# Mutating a minibinder against a MaoC domain dehydratase

The starting design is a helical minibinder of 94 residues, set against a largely loop-built surface of a MaoC domain protein dehydratase from Thermotogota. All structures and outcomes here are computed, and none has been tested in the lab.

Target: MKYEEIKINQAYETDKKITANMVESFAEITGDKNPIHLDEEFASHTLFKKRIVHGMLSVSIISSILGMEFPGPGTIYMKQEVKFLKPIYIDEKITVKITVKDKIEEKFRLVLATQIIKEDGSLGIDGEALVLFKS

Starting design: GLSYEERFRELIERIVEVFGSYTGVVEDVAEEIIELMRKGDIEKARAEMQEFADQLEQGAKLMMSGEQAKEVMQIVEEMRDLFEEYFADYEANQ

A model of the two together, with the target as the first chain:
């Protein structure tokens, strides 16, 4: 895909699922072993009622899509803003949606809305990425 | 004056402002409680409000600084007082 072919308001969607093994691996790799992610008994007494996926693991899924799928290889992350609106649960089907908000053509940059939509259709993560994409 | 529902929504807006994250969960549980109030399902509304208040305090301790957590606990105390007033009025009109 070439930079010039990307259009403002173009959207890319893909379904993902974050497994217990992914959560456990992320905790081990990063050291983020907060019991809200790892301990079902602890989590059952919170507002979330179950273990929740690390917010940053969910953001890392967005990163993977930008680099591997849309815009794809050659994408360089410059900035990411995120809001964590609702928890993502283990094994929940989620939809990652990337929408081109703007192009800064002289610098081969894209301003991308980056959203994670929960299985029930509500918005779990809202955010914006600034990327360099020179195809 | 504001209705009990309106006063509850004001407290929720204040909690959402302090929490800053995962606020959709707070809003969803609040709407469920409001629906129970509207139906007159008082036993469930009382149980859900008590659980919600406990979970908000625990969430504040988990996710917030000591100062922000104290602010949430103050709002939750106001919420408990509001609901005690609401339940007392409901029982008085039976």
């Amino acid at each position: 895909m070439k930079y010039e072919e990307i259009k403002i308001n173009q959207a890319y969607e893909t379904d993902k699922k974050i497994t217990a093994n992914m959560v456990e691996s992320f905790a081990e790799i990063t050291g983020d072993k907060n019991p809200i992610h790892l301990d079902e008994e602890f989590a059952s007494h919170t507002l979330f009622k179950k273990r929740i996926v690390h917010g940053m693991l969910s953001v890392s899924i967005i990163s993977s899509i930008l680099g591997m799928e849309f815009p794809g290889p050659g994408t360089i992350y410059m900035k990411q803003e995120v809001k964590f609106l609702k928890p993502i649960y283990i094994d929940e089907k989620i939809t990652v949606k990337i929408t081109v908000k703007d192009k800064i053509e002289e610098k081969f940059r894209l301003v991308l809305a980056t959203q994670i939509i929960k299985e029930d259709g509500s918005l779990g993560i809202d955010g914006e990425a600034l990327v360099l994409f020179k195809s | 004056g504001l209705s009990y529902e309106e006063r509850f929504r004001e407290l929720i807006e204040r909690i959402v402002e302090v929490f800053g994250s995962y606020t959709g969960v707070v809003e969803d549980v609040a709407e469920e409680i409001i629906e129970l109030m509207r139906k007159g399902d008082i036993e469930k509304a009382r149980a859900e409000m008590q659980e919600f208040a406990d979970q908000l305090e625990q969430g504040a301790k988990l996710m917030m600084s000591g100062e922000q957590a104290k602010e949430v606990m103050q709002i939750v105390e106001e919420m408990r007082d509001l609901f005690e007033e609401y339940f007392a009025d409901y029982e008085a009109n039976q």

The binder's loop residue Tyr22 lies against target Phe48, Phe84, Lys86 and Pro87, with a backbone hydrogen bond to Phe84. In binder helix 2, Thr23 and Gly24 make backbone hydrogen bonds with target Leu85, Val25 meets target Leu47, Phe48 and Pro87, and Asp28 forms a salt bridge with target Lys86. Helix 3 brings Phe52 to target Leu47, Gln55 to target Thr46 and Leu47, and Leu62 to target Phe42. Every mutation is made in the binder, starting from the best design so far, called the parent.

1. What does p.Tyr22Phe + p.Asp28Glu do? Prediction: it impairs binding, and the parent stays. The ring loses its hydroxyl and the acid facing target Lys86 grows longer. The binder can no longer be placed reliably, so contacts cannot say which change matters.

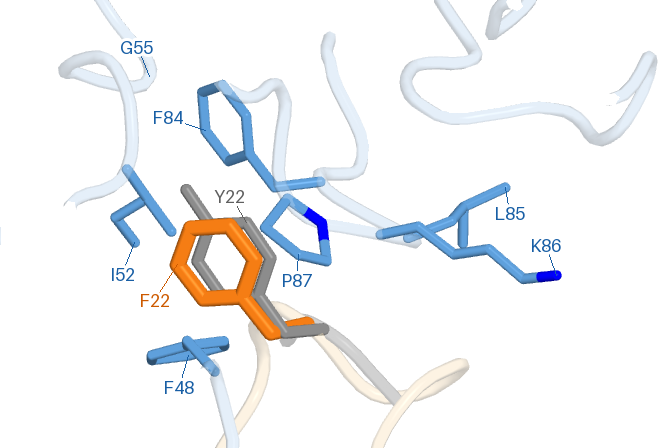
Binder p.Tyr22Phe (old side chain gray, new orange) beside target Phe48, Phe84, Lys86 and Pro87 (blue). The close-ups each come from a single predicted structure, whose polar contacts are dashed; the text counts only contacts that most of the models share.

2. How does p.Val25Ala + p.Gln55Asn fare? Prediction: binding is about unchanged, so neither is kept. The smaller Ala25 only grazes the target, while Asn55 still meets target Thr46 and Leu47 but loses the hydrogen bond to Thr46's backbone. Apparently neither loss is critical.

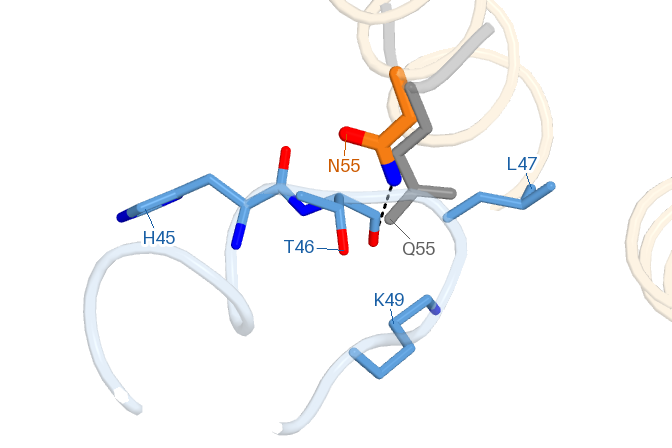
Binder p.Gln55Asn beside target Thr46 and Leu47.

3. What about p.Gln58Phe? Prediction: binding improves, and this becomes the parent. On helix 3, Gln58 hardly reaches target His45 and Thr46, whereas Phe58 rests against both and against target Phe42. The aromatic ring probably buries more of this patch, outweighing the loss of Thr23's hydrogen bond to target Leu85.

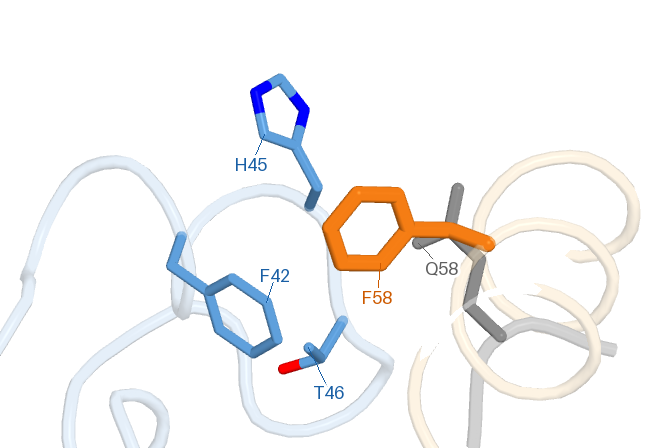
Binder p.Gln58Phe beside target Phe42, His45 and Thr46.

4. What follows from p.Tyr22Gln + p.Phe58His? Prediction: the pair greatly impairs binding and is dropped. More polar side chains replace the rings facing target Phe48 and Phe42, and no dependable placement emerges. Lost hydrophobic contact at either site could be responsible.

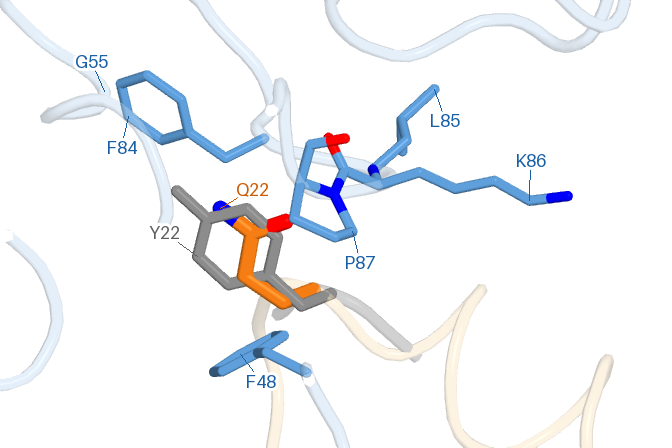
Binder p.Tyr22Gln near target Phe48, Phe84, Lys86 and Pro87.

5. What does p.Gln55Asn do alone? Prediction: binding stays much the same, as does the parent. The shorter amide again touches target Thr46 and Leu47 without the backbone hydrogen bond. A new salt bridge from binder Glu51 to target Lys49 may compensate.

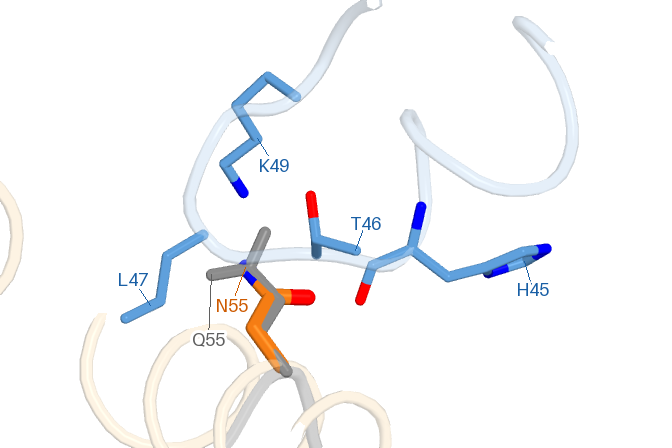
Binder p.Gln55Asn near target Thr46, Leu47 and Lys49.

6. How about p.Tyr22Trp + p.Phe58Ile? Prediction: binding is sharply impaired, and both are discarded. Trp22 keeps the tyrosine's partners and backbone bond, but Ile58 retains only target His45, losing Phe42 and Thr46. A branched side chain may cover this patch poorly, though the bulkier tryptophan could also contribute.

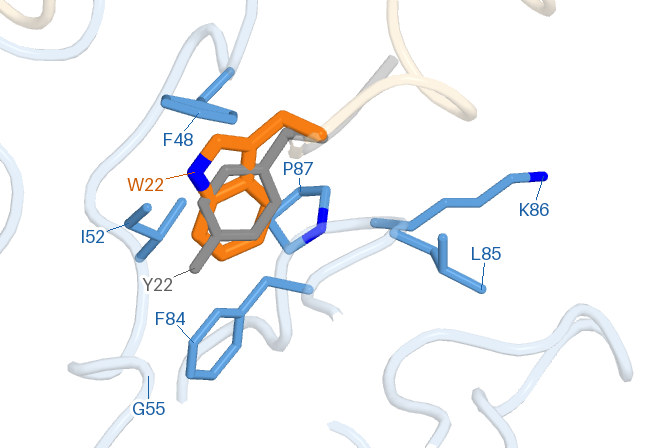
Binder p.Tyr22Trp beside target Phe48, Phe84, Lys86 and Pro87.

7. What happens with p.Val25Leu + p.Met63Leu? Prediction: there is no clear change in binding, so the parent stands. Leu25 still meets target Leu47, Phe48 and Pro87, and Leu63 on helix 3 takes over methionine's contact with target Phe42. Both swaps preserve hydrophobic character, which probably explains the tolerance.

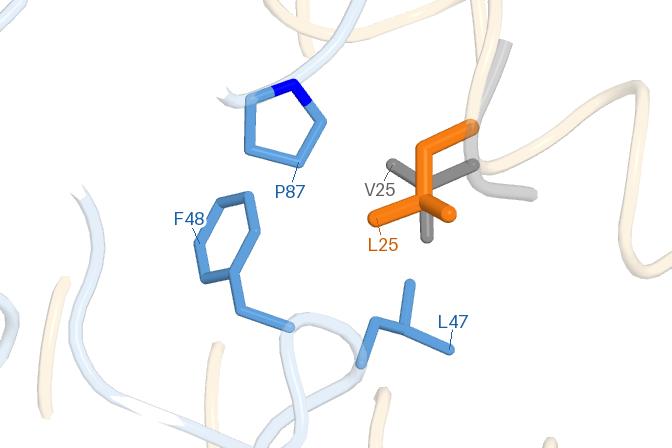
Binder p.Val25Leu beside target Leu47, Phe48 and Pro87.

8. What is the effect of p.Gly24Trp? Prediction: it severely impairs binding and is rejected. Gly24 pairs with the backbone of target Leu85, but with tryptophan the binder's position becomes uncertain. Such a close approach probably leaves little room for a large ring.

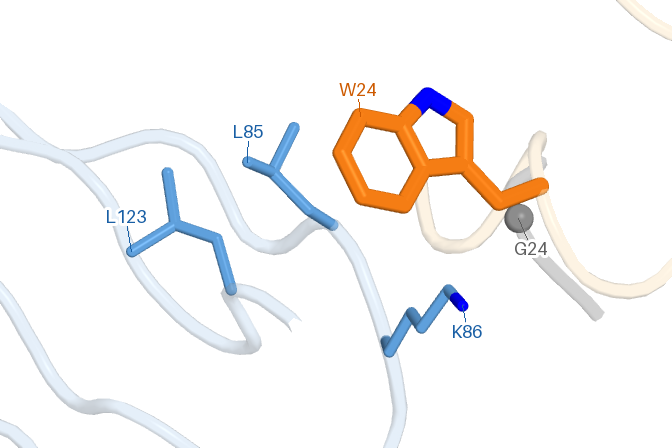
Binder p.Gly24Trp near target Leu85, Lys86 and Leu123.

9. How does p.Phe19Leu + p.Leu56Phe compare? Prediction: binding holds roughly level, and the parent remains. Both original residues touch target Leu47. Leu19 on helix 1 loses steady contact while Phe56 on helix 3 maintains it, so the changes may be minor or may offset each other.

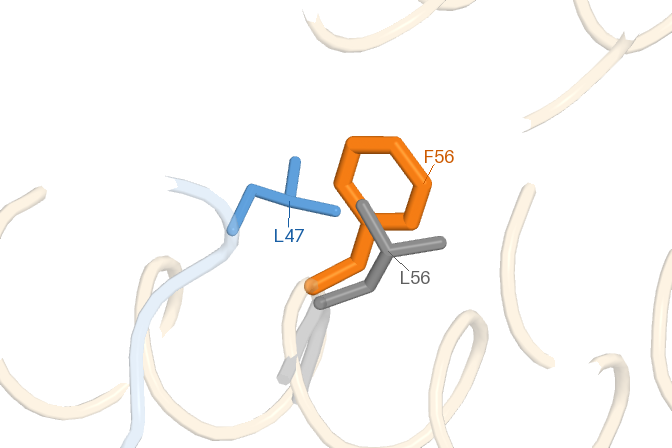
Binder p.Leu56Phe beside target Leu47.

10. What about p.Gly24Tyr? Prediction: binding is impaired, so glycine stays. Tyr24 lies against target Leu85 and Lys86, but the backbone hydrogen bond to Leu85 disappears. As with tryptophan, bulk seems to interfere with backbone pairing.

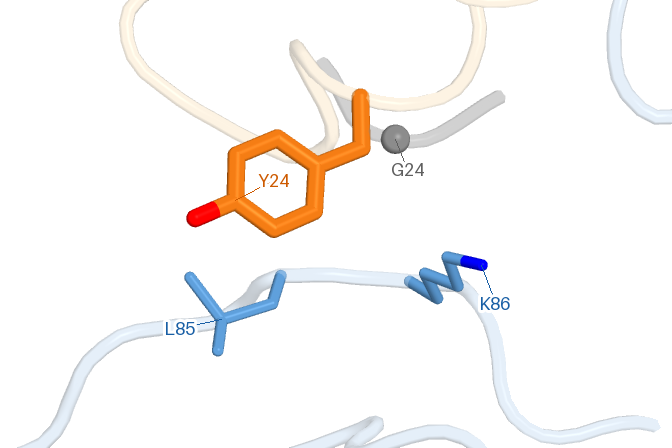
Binder p.Gly24Tyr beside target Leu85 and Lys86.

11. What comes of p.Val25Ala + p.Gly59Thr? Prediction: the pair improves binding and is carried forward. Ala25 keeps target Leu47 and Phe48 but releases Pro87. Where Gly59 has no stable contact, Thr59 on helix 3 touches target Leu47 and hydrogen bonds to its backbone. Binder Thr23 regains its bond to target Leu85, and binder Val26 and Met63 reach target Leu47 and Phe48, respectively. The threonine hydroxyl is a plausible contributor, and alanine may allow closer seating, but neither mutation is tested alone.

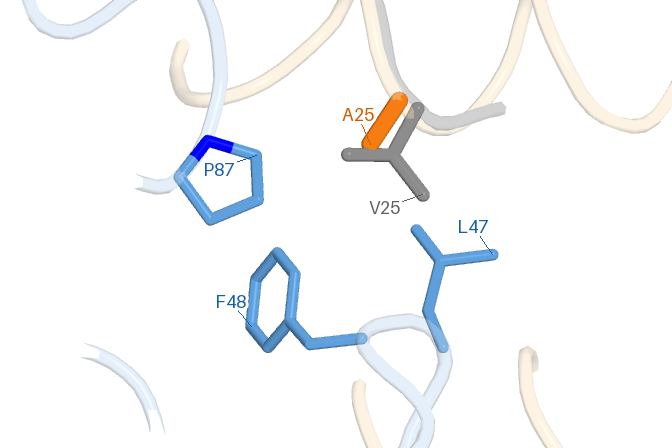
Binder p.Val25Ala beside target Leu47, Phe48 and Pro87.

12. What does p.Leu62His do? Prediction: it improves binding, giving a new parent. Like leucine, His62 contacts target Phe42, and its flat ring may suit that aromatic neighbor better. Binder Phe19 gains contact with target Leu47 as binder Thr59 stops packing against it, and binder Met63 gains target Ile36 and Phe42. The benefit may therefore come partly from a wider adjustment.

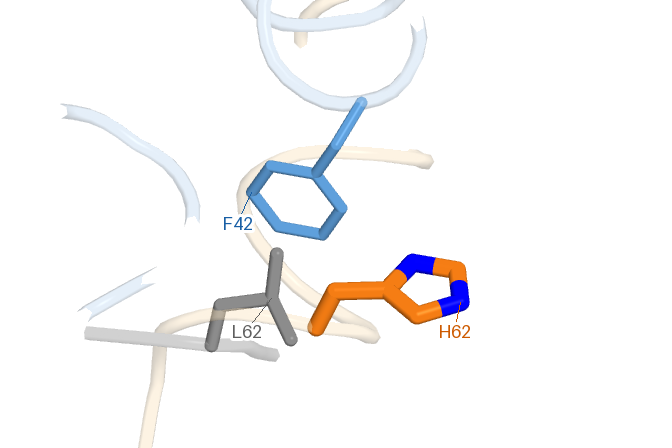
Binder p.Leu62His beside target Phe42.

13. How does p.Glu48His fare? Prediction: binding is essentially unaffected, and the mutation is left behind. Neither side chain at this helix 3 position touches the target consistently, which fits the result.

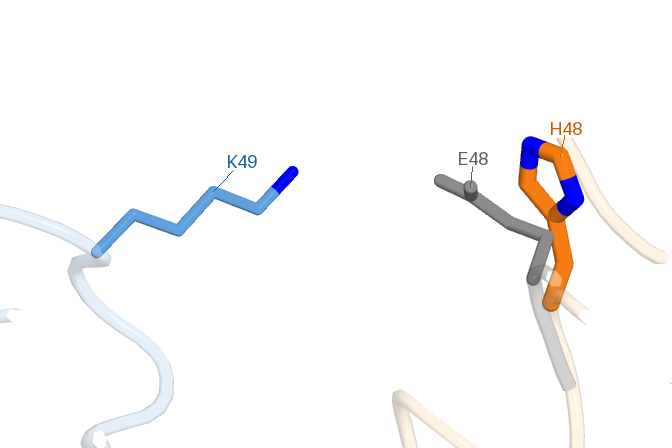
Binder p.Glu48His with target Lys49.

14. What happens with p.Ala25Pro? Prediction: it impairs binding, so alanine remains. Pro25 keeps target Leu47 and Phe48 and adds Pro87, but binder Leu56 loses target Leu47. Valine and leucine also reach target Pro87 and appear tolerated in earlier designs, so proline's constrained backbone is a likelier cause than its size.

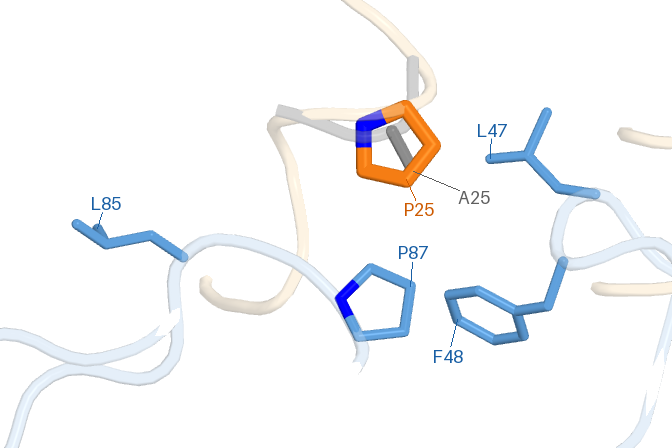
Binder p.Ala25Pro near target Leu47, Phe48 and Pro87.

15. And p.Ser21Lys? Prediction: binding is comparable, and the parent is retained. In the binder's loop, serine only brushes target Phe84, while the longer lysine lies against it. Binder Tyr22 gains target Ile52, but binder Ala25 loses target Leu47, perhaps an even trade.

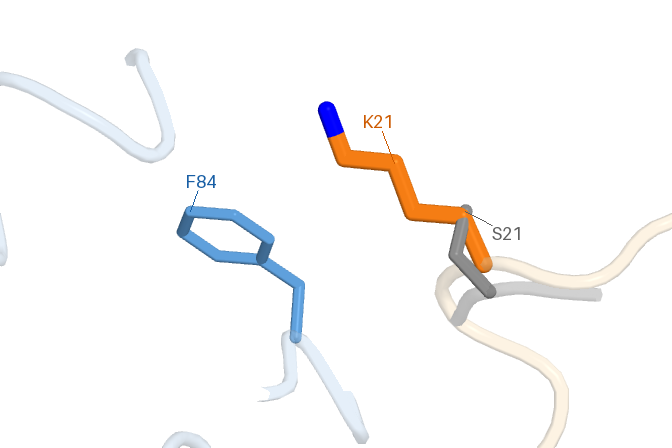
Binder p.Ser21Lys beside target Phe84.

16. What does p.Phe58His do alone? Prediction: it greatly impairs binding and is not kept. His58 holds target His45 but loses Phe42 and Thr46, and binder Leu56 parts from target Leu47. A ring alone seems insufficient here: the patch appears to favor phenylalanine's larger, nonpolar face.

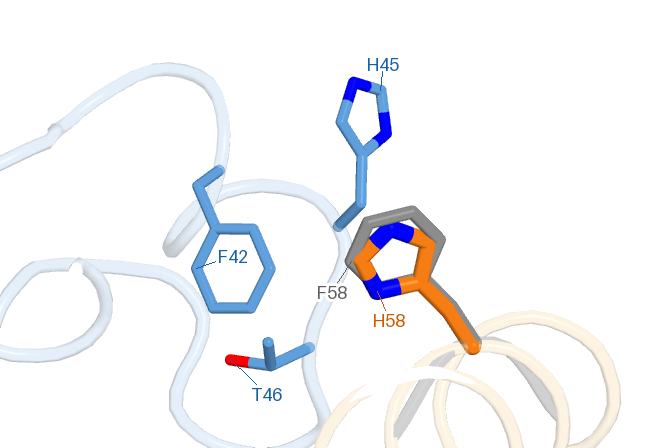
Binder p.Phe58His near target Phe42, His45 and Thr46.

17. How about p.Ala25Tyr + p.Met63Tyr? Prediction: binding is heavily impaired, and the parent stands. Tyr25 adds contacts with target Lys86 and Pro87, plus hydrogen bonds to the backbones of target Leu47 and Leu85. Tyr63 keeps target Ile36 but trades Phe42 for Asn34, and binder Val26 loses target Leu47. The contacts do not readily explain so large a drop, though either bulky ring might disturb the fit.

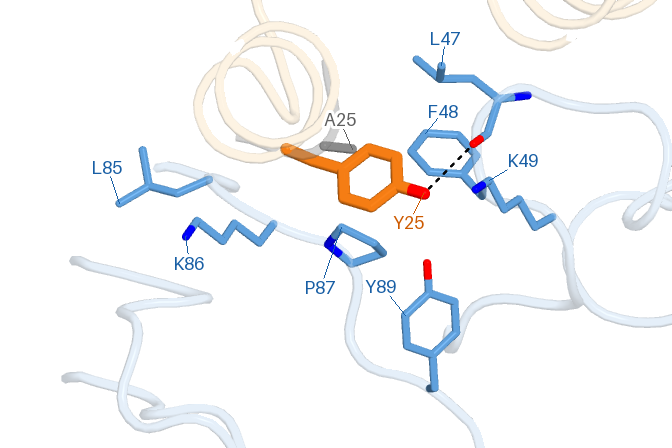
Binder p.Ala25Tyr among target Leu47, Phe48, Leu85, Lys86 and Pro87.

The best overall is design 12, carrying p.Val25Ala + p.Gln58Phe + p.Gly59Thr + p.Leu62His. Together these mutations are predicted to improve binding greatly over the start, and the interface is modelled with confidence.

Final design: GLSYEERFRELIERIVEVFGSYTGAVEDVAEEIIELMRKGDIEKARAEMQEFADQLEFTAKHMMSGEQAKEVMQIVEEMRDLFEEYFADYEANQ

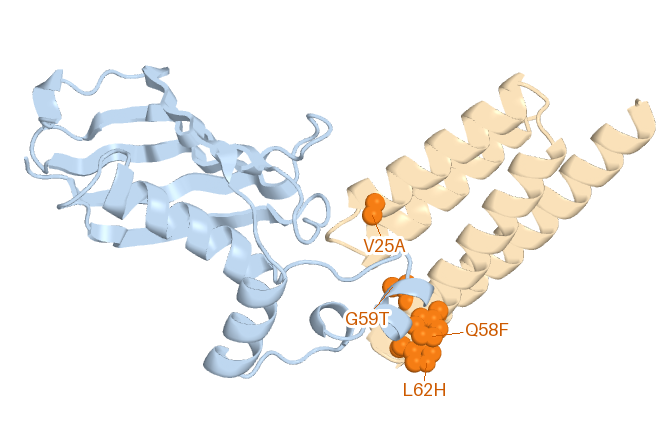
The final complex, with the target pale blue, the binder pale orange and the side chains that differ from the start as orange spheres.

The predictions favor a binder that pairs its backbone with target Phe84 and Leu85 through binder Tyr22, Thr23 and Gly24, with Asp28 nearby to meet target Lys86. Tyrosine is the safest choice at binder position 22, although its replacements are only tested alongside other mutations. Target Leu47 is surrounded by the binder's hydrophobic Phe19, Ala25, Val26, Phe52 and Leu56, while binder Thr59 offers a hydrogen bond to its backbone. Around target Phe42, the favored binder residues are phenylalanine at 58, histidine at 62 and an aliphatic side chain such as methionine at 63.

In the binder, the predictions argue against large rings at 24, proline at 25, paired tyrosines at 25 and 63, and replacements for Phe58 that give up target Phe42 and Thr46. They favor preserving close backbone pairing and hydrophobic coverage over simply adding contacts.